Reading a nanobody interface, one variant at a time

The target is an oxidative damage protection protein from Endozoicomonas, possibly a single domain of it: MTRMVHCVRLKKEAEGLMVPPLPGPKGQWVFENVSQEAWTEWQIHQTRLINEKHLNLMQPEARQYLTEQMDKYFKGEAVDAADGYVPETK

The starting nanobody is: QVQLVESGGGLVRTGGSLRLSCAASGSISSDTITKWYRQAPGLQREWIATILPNGETNYASSVEGRFTGSRENEETVYLYLNNLEPEDTAVYYCEVFDFETAEEYWGQGTQVTVSS

Co-folded model of the target and the binder:
Amino acid sequence: MTRMVHCVRLKKEAEGLMVPPLPGPKGQWVFENVSQEAWTEWQIHQTRLINEKHLNLMQPEARQYLTEQMDKYFKGEAVDAADGYVPETK
Amino acid sequence: QVQLVESGGGLVRTGGSLRLSCAASGSISSDTITKWYRQAPGLQREWIATILPNGETNYASSVEGRFTGSRENEETVYLYLNNLEPEDTAVYYCEVFDFETAEEYWGQGTQVTVSS
Repeated sequence: MTRMVHCVRLKKEAEGLMVPPLPGPKGQWVFENVSQEAWTEWQIHQTRLINEKHLNLMQPEARQYLTEQMDKYFKGEAVDAADGYVPETK
Repeated sequence: QVQLVESGGGLVRTGGSLRLSCAASGSISSDTITKWYRQAPGLQREWIATILPNGETNYASSVEGRFTGSRENEETVYLYLNNLEPEDTAVYYCEVFDFETAEEYWGQGTQVTVSS
């Protein structure tokens, strides 16, 4: 069954995700407010950030950074370019 | 505990205008997304507007061009309803999602009634 959402990123009705992509209330919010297209665009950007900034996902600082960038994406704020500043991991 | 209070509803004639407000009582962050919904008797709740933290807005096609959302400050958002028609009769709700705390809040609703 295809479901539609009013996607906050695309600002139009678009095909939504089949299931929440994250656990908890934020995942439910994304499920209700973000289209499959916008989620895919974020995942592509997230992969570029990880690769080009050499983020180590075993480190909590890297995961926190990616969460902050994801939140910016959905709030309509500017996200970091792949070659921008990356907080030191320790 | 945050509570949302909608206000500004009432009875208005076709072609009239109203300003709804959604005000938070309590501590709420600057990282909130406010959405407006409406529900007419016997119908499903309908999303009508979203106001992002940076002030950007988007609208359902049924109200675009007639309704305008704006953020007054961190605690208060308005929805201006213009050129109202009887089909706009509904209880209007605001919902706030706080991205900092991942908490969702709903108001109890304000009735808008549009007479012909």

Both chains are numbered sequentially, without an antibody numbering scheme. Every structure and binding effect described here is computed, and none is measured.

The target site spans a strand and loop region around His6, Val8 and Lys11, a helical stretch from Pro25 to Asn33, and another from Asp71 to Lys75 that runs out into a loop at Glu77. Initially, the binder's CDR1 reaches target Trp29, Asn33 and Lys75, while CDR2 meets Lys11, Lys75 and Gly76. CDR3 lies against both helical stretches, and framework Trp47 rests on target His6. All changes are made in the binder.

1. Q: Leu52 in CDR2 grazes target Phe74, Lys75 and Gly76, and Phe99 in CDR3 lies against Lys26, Trp29, Asp71 and Lys75. What do L52Y and F99I do? A: The variant is predicted to bind more weakly than the starting design, and its placement is uncertain. Isoleucine may cover less surface than a flat ring, but the two changes cannot be separated.

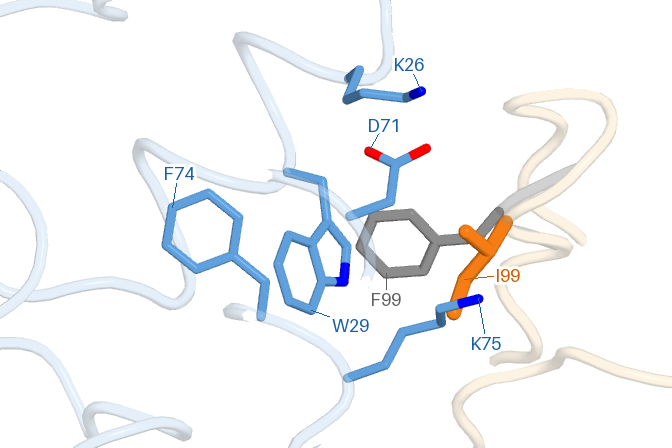
F99I near target Lys26, Trp29 and Lys75, overlaid on the earlier pose, with the old side chain gray, the new one orange and target residues blue. Here and below, any dashes link polar atoms that lie close in one sampled model; the description keeps to bonds found in a majority of the models.

2. Q: Asp31 forms a salt bridge with target Lys75 but sits near the like charge of Glu77. Leu52 makes only glancing contact, and Asn54 hydrogen-bonds to the target's Gly76 backbone. What follows from D31S, L52F and N54K? A: The modelled interface improves, and this becomes the best design so far. Ser31 hydrogen-bonds to target Lys75, Phe52 settles against Val8, Lys11 and Lys75, and Lys54 touches Glu77. Binder Ile33 also reaches Lys75. Fuller nonpolar contact and less repulsion near Glu77 could both contribute.

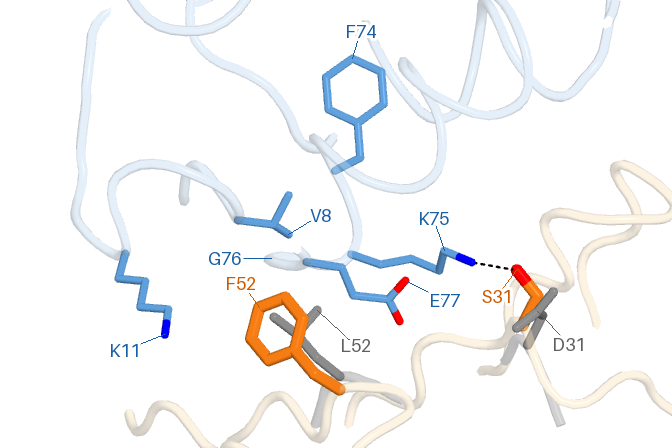
L52F and D31S with target Val8, Lys11, Lys75 and Glu77.

3. Q: Ser31 bonds to target Lys75, Phe97 covers Pro25, Lys26 and Trp29, and Phe99 meets Trp29, Asp71, Phe74 and Lys75. How does a variant with S31Y, F97I and F99N fare? A: It takes a large predicted loss, with no reliable binding position. Removing both CDR3 rings from around target Trp29 is a plausible cause, though the bulk of Tyr31 may matter too.

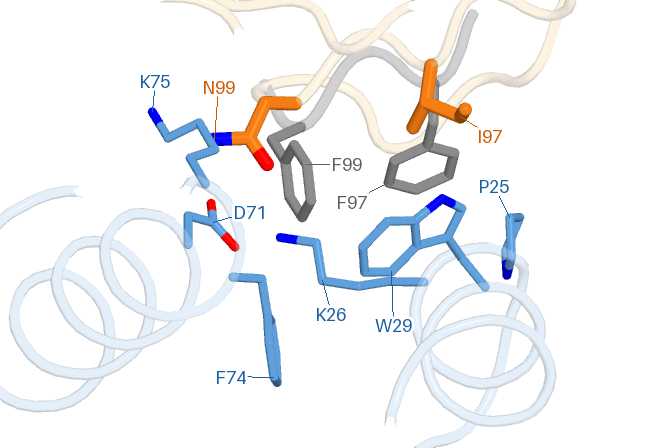
F99N and F97I overlaid on the earlier pose, near target Pro25, Trp29 and Phe74.

4. Q: Thr50 in CDR2 has no lasting contact, while Phe97 rests on target Pro25, Lys26 and Trp29. What about T50F with F97Y? A: The pair is predicted to stabilize the complex, and both changes are carried forward. Phe50 reaches target His6 and Val8, and Tyr97 keeps Lys26 and Trp29. The larger residue at 50 probably fills unused space. The gain comes even though binder Lys54 slips from Glu77 and binder Glu95 approaches target Glu32.

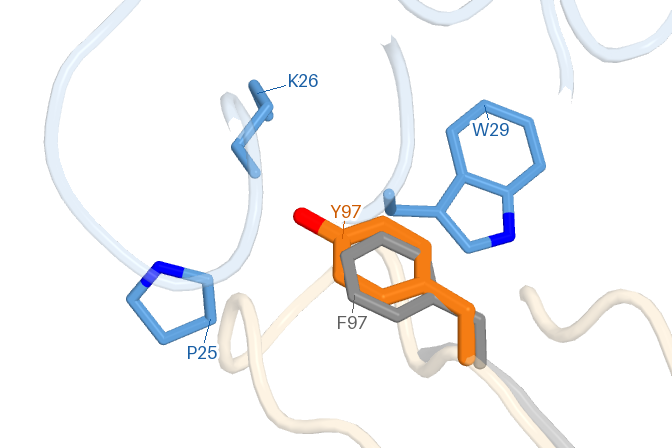
F97Y beside target Pro25, Lys26 and Trp29.

5. Q: Phe50 now touches target His6 and Val8, Tyr97 touches Lys26 and Trp29, and Glu100 has no steady partner. What happens with F50T, Y97F and E100D? A: The modelled interaction gets weaker. Phe97 regains target Pro25, but neither Thr50 nor Asp100 holds a contact. This nearly undoes the preceding step, and the uncovered His6 and Val8 patch is a likely cost.

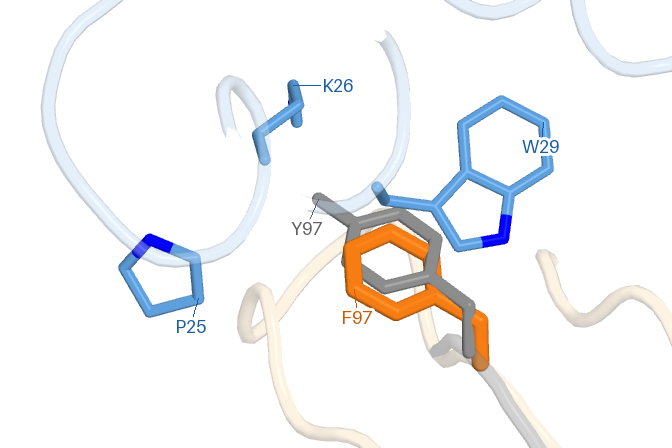
Y97F with target Pro25, Lys26 and Trp29.

6. Q: Binder Ile33 sits against target Trp29 and Lys75, and Tyr97 against Lys26 and Trp29. What is the effect of I33L and Y97K? A: The modelled interface deteriorates sharply, and no dependable pose emerges. Lys97 would replace a ring with a positive charge near target Lys26, while leucine's different branching may fit Trp29 less well.

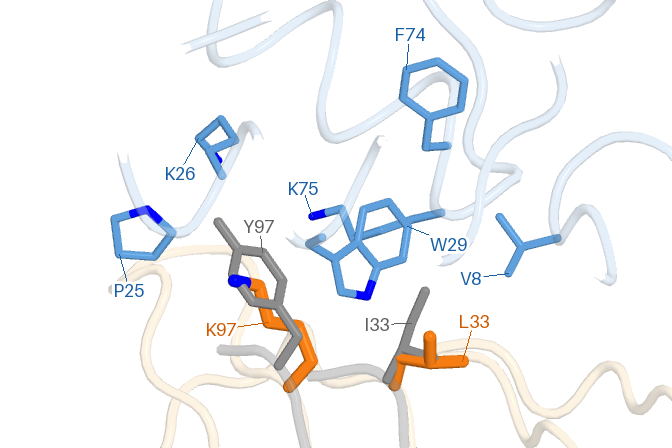
I33L and Y97K among target Lys26, Trp29 and Lys75.

7. Q: Phe52 contacts target Val8 and Lys75, and Phe99 contacts Trp29, Asp71, Phe74 and Lys75. What if each gains a hydroxyl, through F52Y and F99Y? A: Binding is predicted to be much weaker. The rings keep their partners, and the tyrosines hydrogen-bond to the target backbone, Tyr52 at Val8 and Tyr99 at Phe74. However, binder Ile33 loses Lys75 and Tyr97 loses Lys26. The new bonds may not repay the cost of burying polar groups and shifting neighbours.

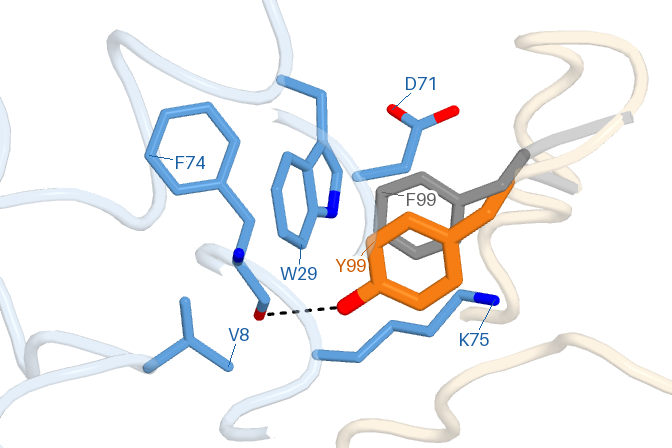
F99Y with target Trp29, Asp71, Phe74 and Lys75.

8. Q: Lys35 hydrogen-bonds to target Asn33, Phe52 lies on Val8 and Lys75, and Glu56 pairs with Lys11. Where do K35Y, F52W and E56S lead? A: They lead to a large predicted loss and an unresolved binding mode. Giving up the original polar partners for target Asn33 and Lys11 could explain it, as could crowding by the larger rings.

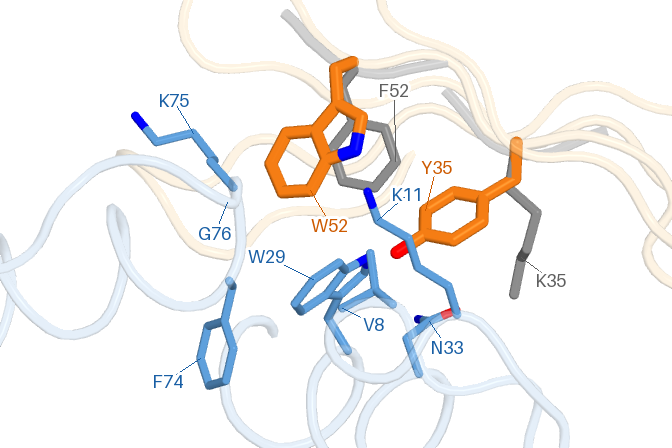
F52W and K35Y overlaid on the earlier pose, near target Val8, Asn33 and Lys75.

9. Q: Phe50 covers target His6 and Val8, while Lys54 only brushes Glu77. How do F50T and K54N compare with the best design so far? A: They are predicted to destabilize the complex greatly. Neither new residue keeps a steady contact, and binder Tyr97 loses target Lys26. Phe50 is again implicated, though the contacts do not readily explain why the drop exceeds that of variant 5.

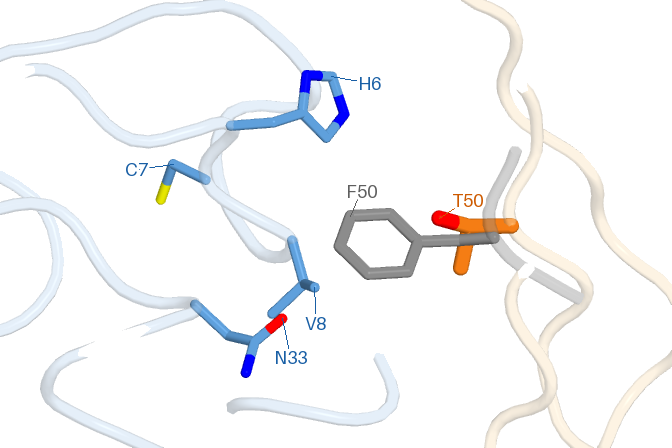
F50T near target His6, Val8 and Asn33.

10. Q: Asn58 hydrogen-bonds to target His6 and leans on Lys11. Phe52 meets Val8 and Lys75, and Phe99 lies among Trp29, Asp71, Phe74 and Lys75. What comes of F52L, N58G and F99Y? A: The modelled interaction gets far weaker, leaving the binder's position in doubt. Glycine has no side chain to offer His6, and leucine made little contact at 52 in the starting design. Tyr99 could add to the cost.

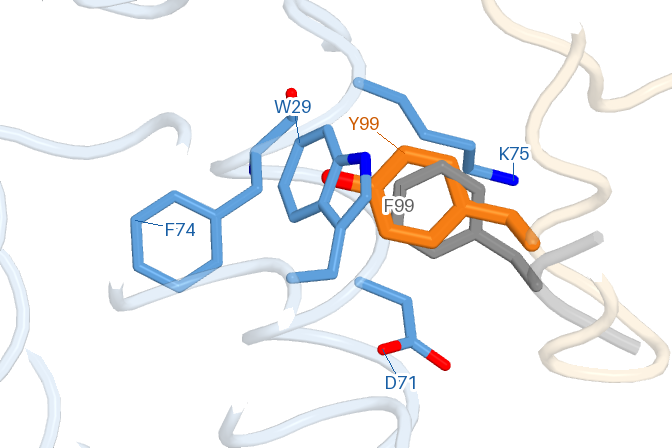
F99Y amid target Trp29, Asp71, Phe74 and Lys75.

11. Q: Asn58 meets target His6 and Lys11, Tyr97 meets Lys26 and Trp29, and Glu104 lies near the like-charged Glu32. What do N58D, Y97D and E104Y produce? A: The predicted loss is large, and the complex cannot be modelled with confidence. A small charged aspartate seems a poor replacement for the ring against target Trp29, but three simultaneous changes leave the cause open.

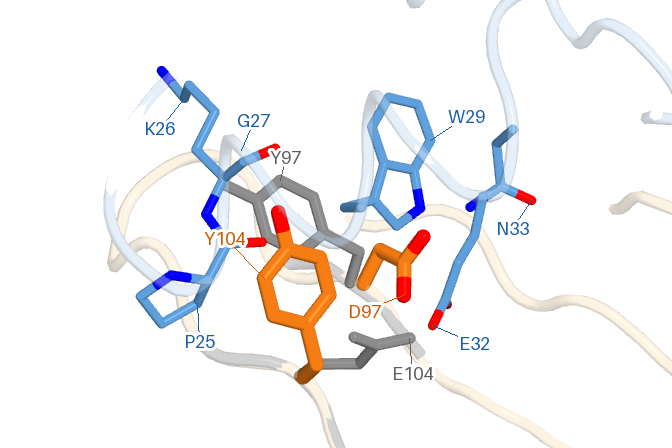
E104Y and Y97D overlaid on the earlier pose, near target Lys26, Trp29 and Glu32.

12. Q: Phe52 rests on target Val8 and Lys75, Lys54 skims Glu77, and Tyr97 rests on Lys26 and Trp29. What happens under F52Y, K54M and Y97Q? A: The variant is predicted to bind far more weakly, with no trustworthy pose. It again removes the ring at 97 and puts a hydroxyl at 52, and either may be responsible, as may the lost charge at 54.

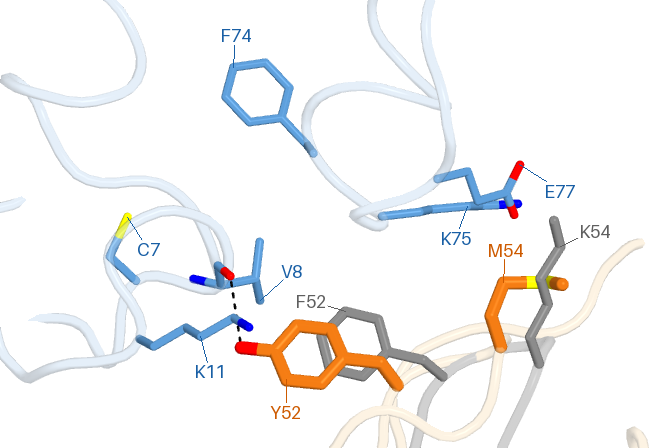
F52Y and K54M near target Val8, Lys75 and Glu77.

13. Q: Pro53 in CDR2 sits against target Lys75. What does P53I do alone? A: The modelled interface deteriorates markedly. Ile53 leaves Lys75 and only grazes target Glu77. This single change shows that the position matters, probably because proline both supplies a contact and restrains the loop that carries Phe52.

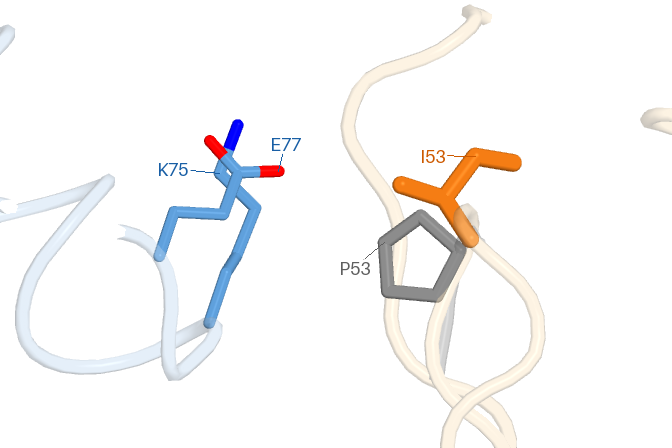
P53I with target Lys75 and Glu77.

14. Q: Phe52 touches target Val8 and Lys75, Asn58 touches His6 and Lys11, and Tyr97 touches Lys26 and Trp29. How do F52L, N58W and Y97L fare? A: Together they are predicted to destabilize the complex severely, and its arrangement is uncertain. The leucines may cover less than the rings they replace, while Trp58 may crowd target His6 and Lys11.

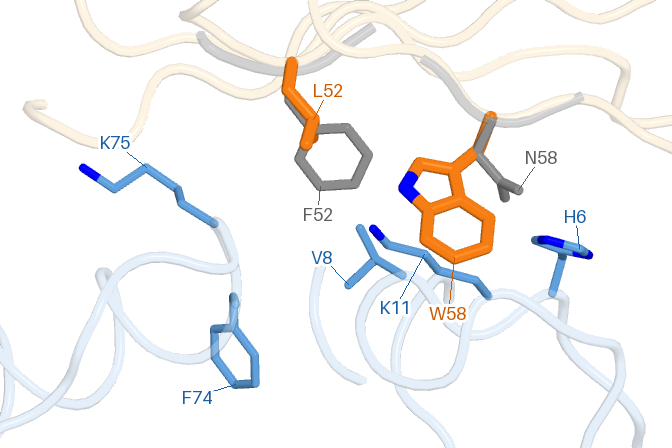
F52L and N58W overlaid on the earlier pose, near target His6, Val8, Lys11 and Lys75.

15. Q: Phe50 and Phe52 share target Val8, also reaching His6 and Lys75 respectively, and Lys54 is just within reach of Glu77. What follows from F50S, F52Y and K54S? A: The result is a predicted loss. Ser50 scarcely reaches target His6, Ser54 has no steady partner, and binder Tyr97 loses Lys26. Tyr52 bonds to the Val8 backbone and touches Lys11 and Lys75, apparently too little to make up for the missing ring at 50.

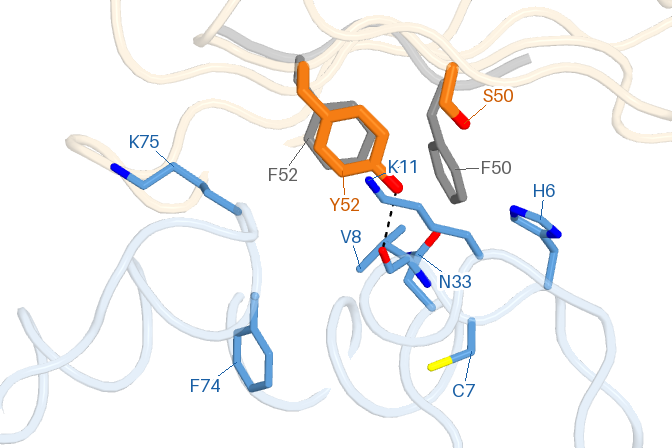
F52Y and F50S near target His6, Val8, Lys11 and Lys75.

16. Q: Glu56 makes a salt bridge with target Lys11. What is the effect of E56R? A: The modelled interaction gets much weaker. Arg56 puts a positive charge next to Lys11, so attraction most likely gives way to repulsion. With nothing else changed, this is good evidence for charge matching here.

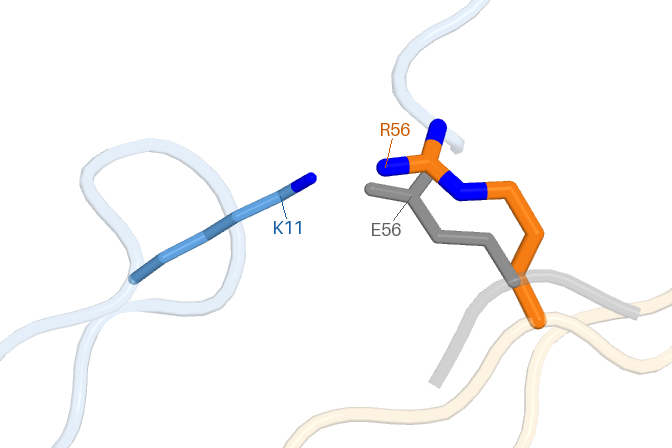
E56R beside target Lys11.

17. Q: Tyr97 lies against target Lys26 and Trp29. What does Y97F do by itself? A: Predicted binding is essentially unchanged, and Tyr97 stays. Phe97 keeps both partners and adds target Pro25. The hydroxyl therefore seems dispensable, which points to Phe50 as the main source of the gain in variant 4.

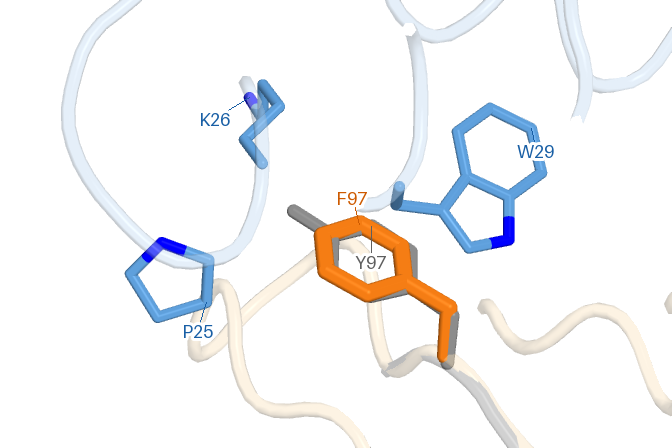
Y97F next to target Pro25, Lys26 and Trp29.

18. Q: Asn58 hydrogen-bonds to target His6 and touches Lys11. What about N58D alone? A: The variant is predicted to bind more tightly and becomes the best design so far. Asp58 keeps both contacts, and binder Phe50 now reaches target Asn33 as well. A negative charge near Lys11 plausibly helps, although no new salt bridge appears. The loss in variant 11 thus probably came from its other changes.

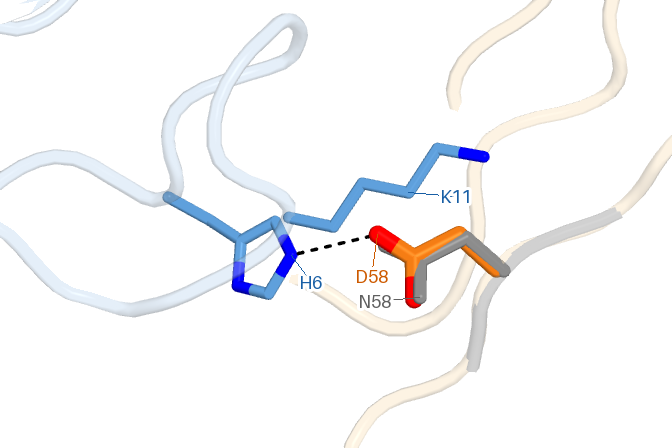
N58D with target His6 and Lys11.

19. Q: Binder Ile33 contacts target Trp29 and Lys75, Phe50 contacts His6, Val8 and Asn33, and Phe52 contacts Val8, Lys11 and Lys75. What do I33V, F50Y and F52M bring? A: The modelled interface deteriorates. Val33 loses target Lys75, and Met52 loses Lys11. Tyr50 stays on Val8 and bonds to its backbone, but leaves His6 and Asn33. Small gains elsewhere, including a backbone hydrogen bond from binder Phe99 to target Lys26, apparently do not offset the thinner packing.

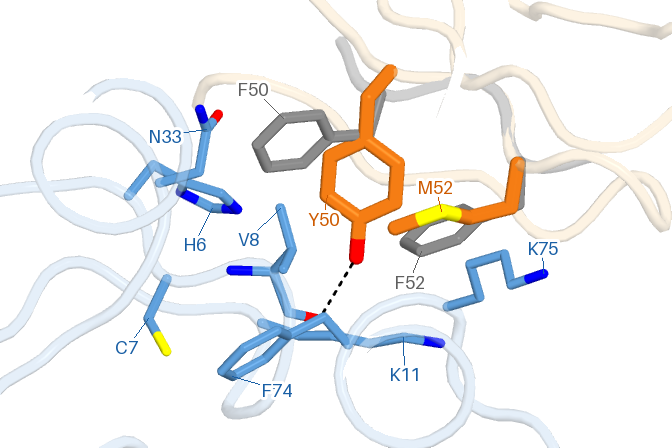
F50Y and F52M near target His6, Val8, Lys11, Asn33 and Lys75.

The best design overall is variant 18, which carries D31S, T50F, L52F, N54K, N58D and F97Y. It has a confidently modelled interface and is predicted to bind far more tightly than the starting nanobody.

Its sequence is: QVQLVESGGGLVRTGGSLRLSCAASGSISSSTITKWYRQAPGLQREWIAFIFPKGETDYASSVEGRFTGSRENEETVYLYLNNLEPEDTAVYYCEVYDFETAEEYWGQGTQVTVSS

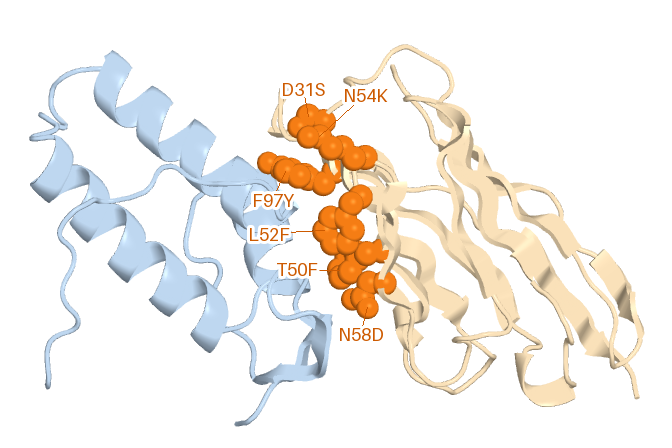
The final complex, with the target pale blue, the binder pale orange and side chains that differ from the start as orange spheres.

What, then, does this target want? The predictions favor aromatic rings over two patches: binder Phe50 and Phe52 around target Val8, and Phe or Tyr at 97 with Phe99 around target Trp29. They favor acidic residues at 56 and 58, near target Lys11, and proline at 53 against Lys75. Binder Ser31, Ile33, Lys35 and Trp47 complete the modelled interface, though none is tested alone.

The clearest things to avoid are a positive charge at 56 and isoleucine in place of Pro53. Variants that shrink 50, remove the ring at 97 or 99, or add a hydroxyl at 50, 52 or 99 also bring predicted losses, though always alongside other changes. On this surface, the predictions favor well-fitted rings and matched charges over extra hydrogen bonds.